Engineer: What is the starting design, and how does it sit? The target is a DUF596 domain-containing protein from Acinetobacter, possibly just one domain, and the binder is a nanobody, both numbered sequentially along the chain.

Target: MEIKQLTPAEITRNDYGFWTHPVLDEYLNQVLGDREFMTNSEHLHMMNYFNINLRQTQMEWDCSEELSDKYWGDGDIDAVAEWQPTQPQGDGWFLVSINDTDDGPIAWWAKEKVA

Starting nanobody: DVQLVESGGGLVQPGGSLRLSCAASESILSRSFMAWYRQGPGEQRELVAVIPYQGGTKYADSVKGRFTISRDNAKNMVYLLMSNLRPEDTAVYYCNRLERRPWGQGTQVTVSS

Analyst: Its CDR1 and CDR2 loops lie against the target's Y71 to D78 stretch. CDR3 reaches target F18 and offers arginines to the acidic D25, E36 and D102. All structures and binding effects here are computed, so they are plausible estimates rather than measurements.

Engineer: The first trial is Q54P in CDR2, where the glutamine only grazes target W72 through G75. What happens?

Analyst: The edit is predicted to be neutral. Proline skims the same residues, so there is probably little to gain or lose. The starting design remains the current lead.

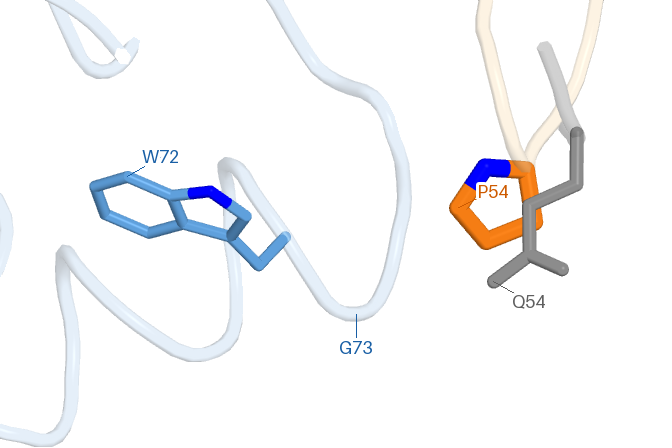
Q54P beside target W72 and G73, with the old side chain gray, the new one orange and target residues blue. The close-ups each come from a single predicted structure, whose polar contacts are dashed; a bond that most other predictions lack is treated as absent in the text.

Engineer: What about E99F in CDR3? The glutamate hydrogen-bonds to target N14.

Analyst: Predicted binding is much stronger, and this becomes the current lead. The phenylalanine rests against target Y16 and F18, while binder R100 gains a salt bridge to target D100. An aromatic ring likely suits that aromatic patch, and removing a negative charge may help against an acidic target.

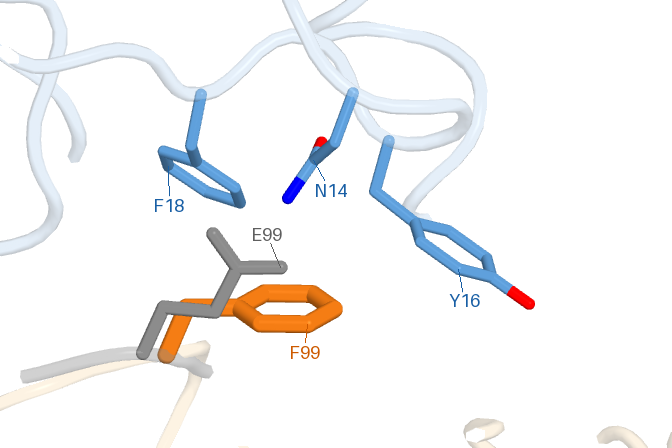
E99F with target N14, Y16 and F18.

Engineer: Next is F33L/R101A. In CDR1, F33 contacts target Y71, G75 and I77. In CDR3, R101 pairs with target D25 and hydrogen-bonds to N29.

Analyst: Together they are predicted to be highly deleterious. The pose shifts, leucine keeps Y71 and G75 but loses I77, and alanine gives up the arginine's polar contacts. Either loss could be responsible.

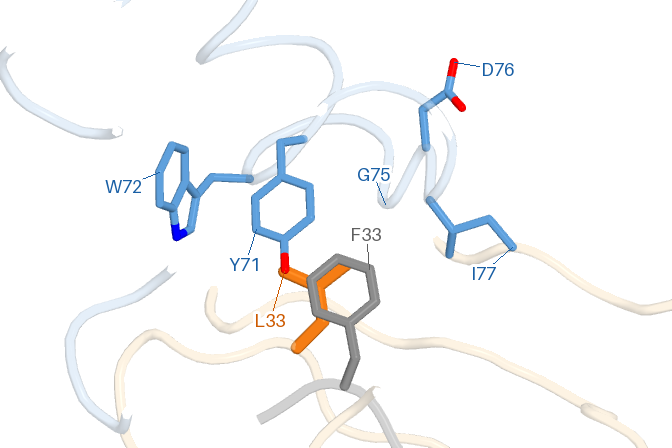
F33L with target Y71, G75 and I77.

Engineer: And L98I/P102G, both in CDR3? L98 touches target F18, I77 and D100, and P102 lies against target D34.

Analyst: Predicted binding is weaker. Isoleucine retains only I77, and glycine hardly reaches the target. Branching nearer the backbone may fit poorly, or glycine may loosen the loop; this trial cannot separate them.

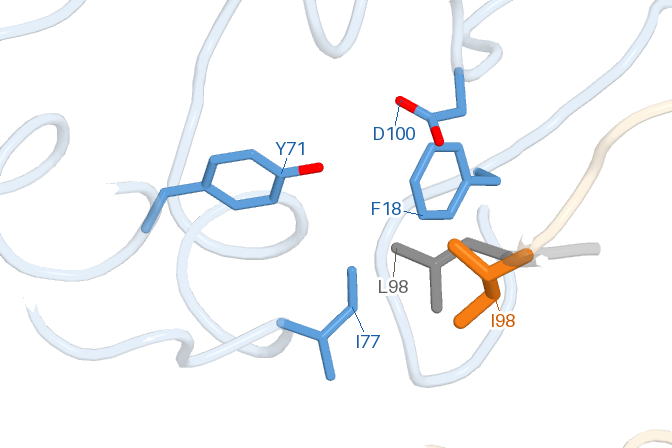
L98I with target F18, I77 and D100.

Engineer: How does S32G/P52T fare? S32 in CDR1 just brushes target D102, and P52 in CDR2 sits against target G75.

Analyst: The pair is predicted to be beneficial and joins E99F in the current lead. The pose shifts, and threonine contacts target Y71, G75 and I77 while hydrogen-bonding to the G75 backbone. Glycine makes little contact, but binder S30 and the R31 backbone now bond to target D102. Both loops may seat better, though neither edit can take the credit alone.

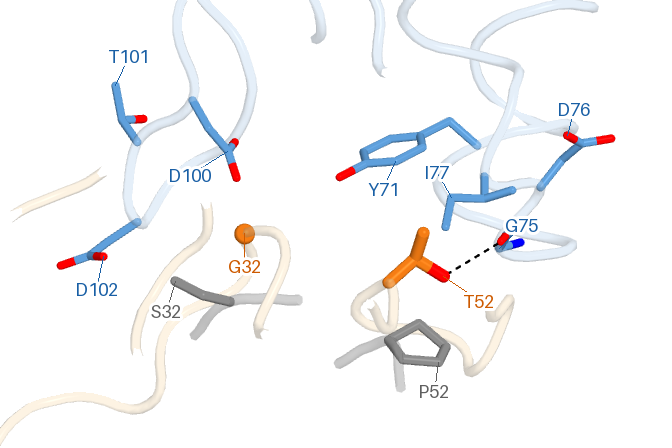
S32G/P52T with target Y71, G75, I77 and D102.

Engineer: G56D is in CDR2, where the glycine shares a backbone hydrogen bond with target G75. What does it do?

Analyst: It is predicted to be harmful. Aspartate touches target I77 and bonds to its backbone, but sits near the negatively charged D76. Repulsion, along with lost CDR1 bonds to target D102, may outweigh those gains.

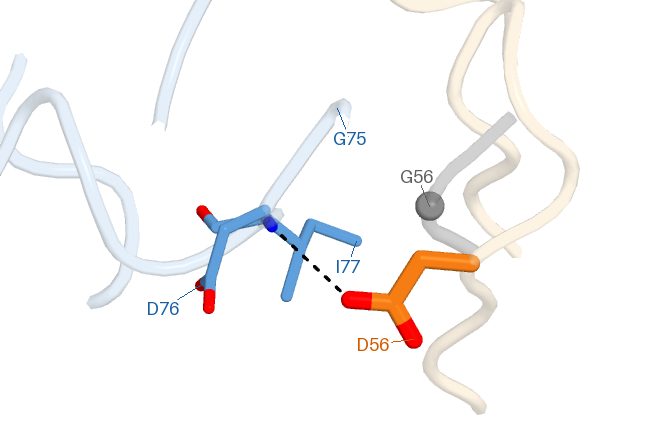
G56D with target G75, D76 and I77.

Engineer: Then F33V/L98R. Binder F33 now nestles among target Y16, F18, Y71 and V80, with its backbone bonded to D100. Binder L98 leans on target Y16.

Analyst: Predicted binding is far weaker, and no reliable pose emerges. Shrinking one hydrophobic residue while charging another could disrupt their shared patch, but there are no trustworthy contacts to check.

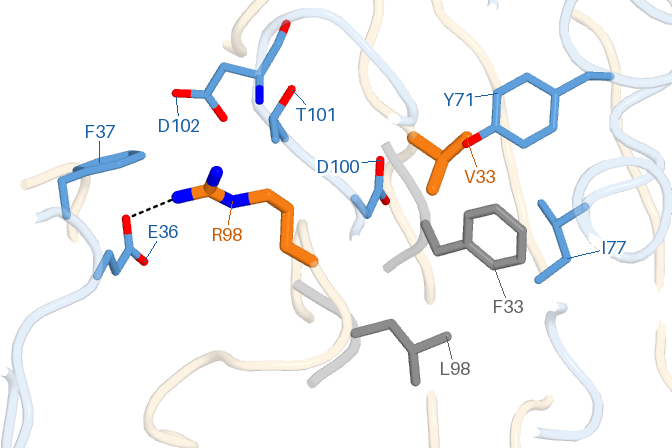
F33V/L98R with target Y71, I77 and D100.

Engineer: What of R101Q? The binder's arginine hydrogen-bonds to target N29 and the G33 backbone, and lies along D34 to E36.

Analyst: This is predicted to be very harmful. Glutamine scarcely meets that loop, and backbone bonds from binder R31 and G56 disappear too. Arginine's reach and positive charge probably both matter here.

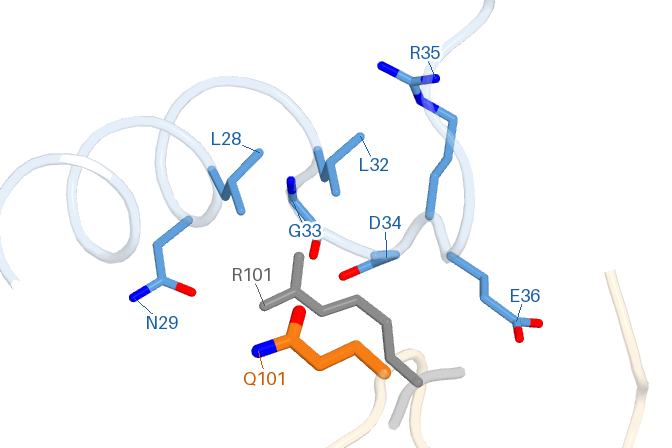
R101Q with target N29 and G33 through E36.

Engineer: In CDR1, S30 touches and hydrogen-bonds to target D102. How about S30G?

Analyst: Predicted binding is stronger, so S30G is carried into the current lead. Glycine loses the bond and only grazes D102, so the contacts don't explain the gain. Extra backbone freedom is one possibility.

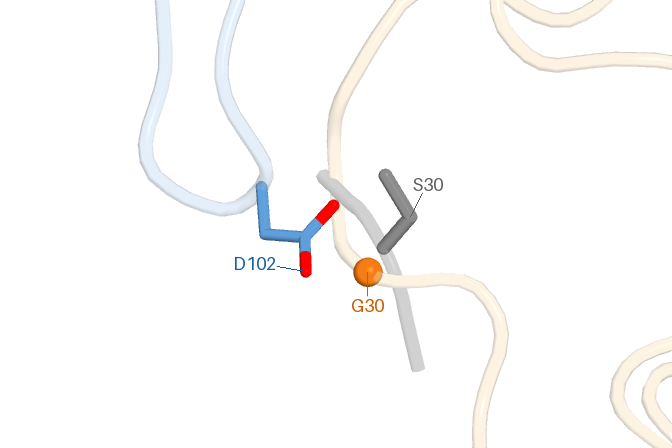
S30G beside target D102.

Engineer: And L98N, replacing the binder leucine that rests on target Y16?

Analyst: It is predicted to be severely deleterious, with no dependable placement of the binder. Asparagine is close to leucine in size, so its polarity is the likely problem beside the aromatic ring.

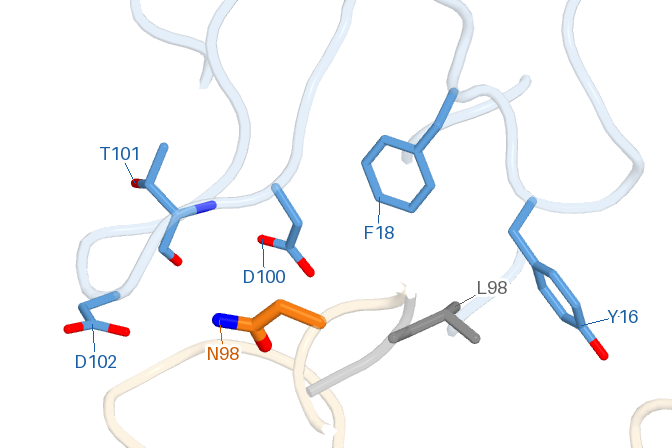
L98N with target Y16, F18 and D100.

Engineer: R100K keeps the charge in CDR3. The arginine forms salt bridges with target E36 and D102 and touches T101. What follows?

Analyst: Predicted binding is much weaker. Lysine loses those bridges, instead touching target D100 and bonding to its backbone. Arginine's broad guanidinium group can apparently span the acids in a way lysine's amine cannot.

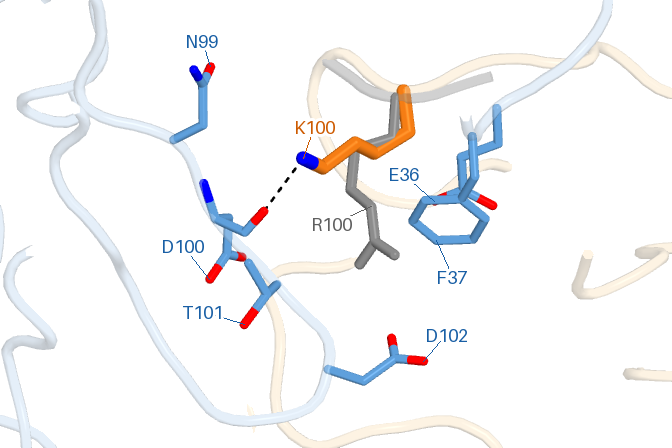
R100K with target E36, D100, T101 and D102.

Engineer: What does L98F do to the binder's contact with target Y16?

Analyst: The edit is predicted to be strongly harmful. The new ring reaches target Y16 and F18, but binder F99 loses its hold on both. The larger residue seems to crowd out its neighbor.

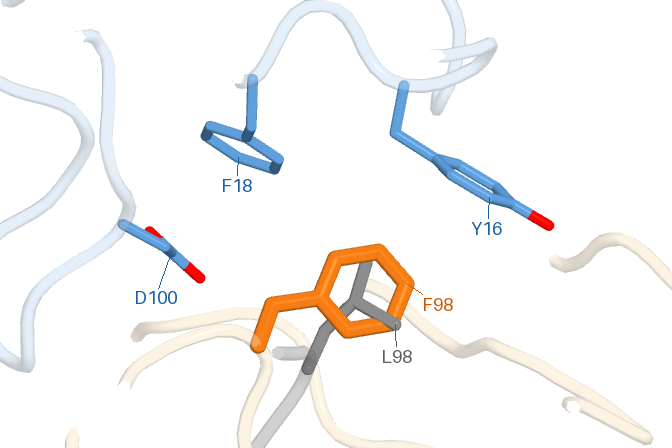
L98F with target Y16 and F18.

Engineer: Next, R100T, again at the binder arginine that bridges target E36 and D102.

Analyst: That is predicted to be highly deleterious. Threonine touches and hydrogen-bonds to E36 but misses D102. As with lysine, losing the salt bridges is the likely cost.

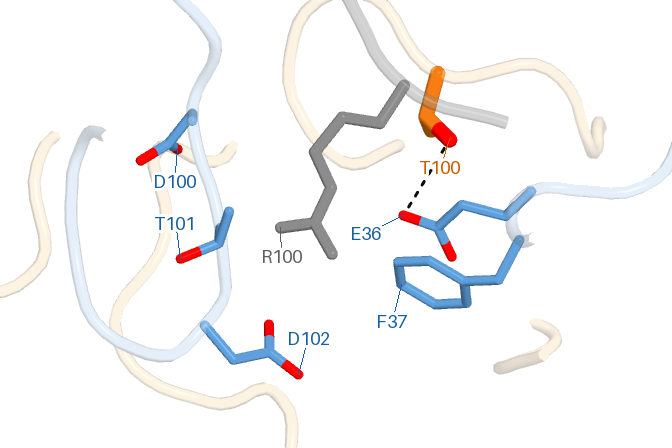
R100T with target E36, T101 and D102.

Engineer: How about F33D/L98G? Both binder residues contact target Y16, and F33 also meets F18, Y71 and V80.

Analyst: Predicted binding is far weaker. Aspartate hydrogen-bonds to Y16, while glycine makes almost no contact. Stripping out this hydrophobic packing probably explains it, though each edit's share is unclear.

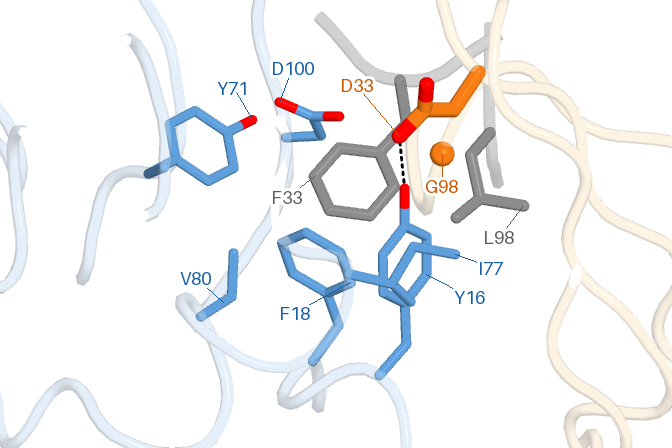
F33D/L98G with target Y16, F18, Y71 and V80.

Engineer: Binder R31 in CDR1 has a backbone-to-backbone hydrogen bond with target D102. What happens with R31Q?

Analyst: It is predicted to be harmless but no improvement, so the current lead keeps R31. Glutamine preserves the backbone bond, suggesting that the charge is dispensable.

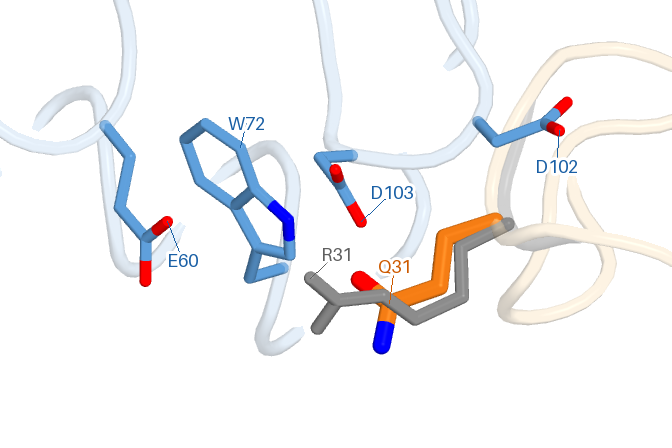
R31Q with target E60, W72 and D102.

Engineer: And R31H, at that same backbone contact with target D102?

Analyst: Here predicted binding is much weaker. The bond disappears, histidine only brushes target Y71, and binder T52 loses contact with Y71. A compact ring may fit less easily than flexible arginine or glutamine.

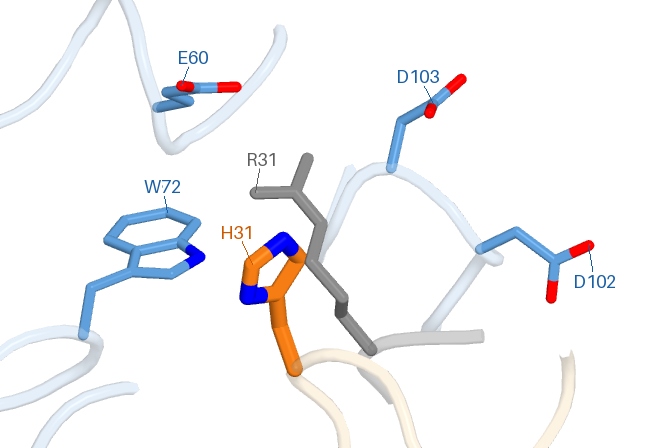
R31H with target E60, W72 and D102.

Engineer: What about F33D alone, replacing the binder ring among target Y16, F18, Y71 and V80?

Analyst: Even alone, it is predicted to be very harmful. Aspartate hydrogen-bonds to Y71 but abandons the hydrophobic packing and puts a negative charge near target D100. So this edit could account for the F33D/L98G result without L98G.

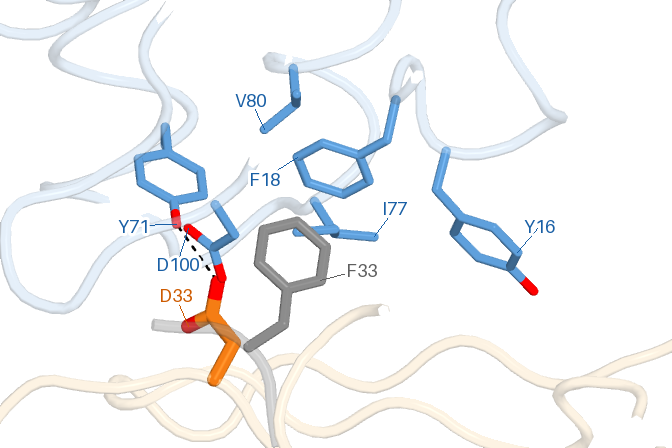
F33D with target Y16, F18, Y71, V80 and D100.

Engineer: Which design comes out best overall?

Analyst: The one carrying S30G/S32G/P52T/E99F. Its predicted binding is far stronger than the start's, and its modelled interface is confident.

Final nanobody: DVQLVESGGGLVQPGGSLRLSCAASESILGRGFMAWYRQGPGEQRELVAVITYQGGTKYADSVKGRFTISRDNAKNMVYLLMSNLRPEDTAVYYCNRLFRRPWGQGTQVTVSS

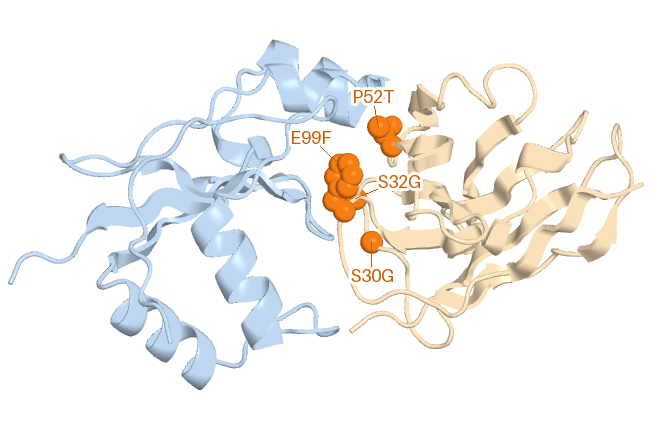
The final complex, with the target pale blue, the binder pale orange and side chains that differ from the start as orange spheres.

Engineer: So what does this target want from a binder?

Analyst: The predictions favor hydrophobic cover for target Y16, F18 and Y71, with phenylalanine at binder positions 33 and 99 and leucine at 98. They also favor arginine at binder 100, bridging target E36 and D102, and at 101, reaching target N29 and the G33 to R35 loop.

Around these, they favor glycine at binder 30 and 56, the pairing of G32 with T52, and a flexible residue at 31 that preserves the backbone bond to target D102. They disfavor acids at binder 33 or 56, a polar or bulkier residue at 98, histidine at 31, and shorter substitutes for either arginine, even lysine at 100.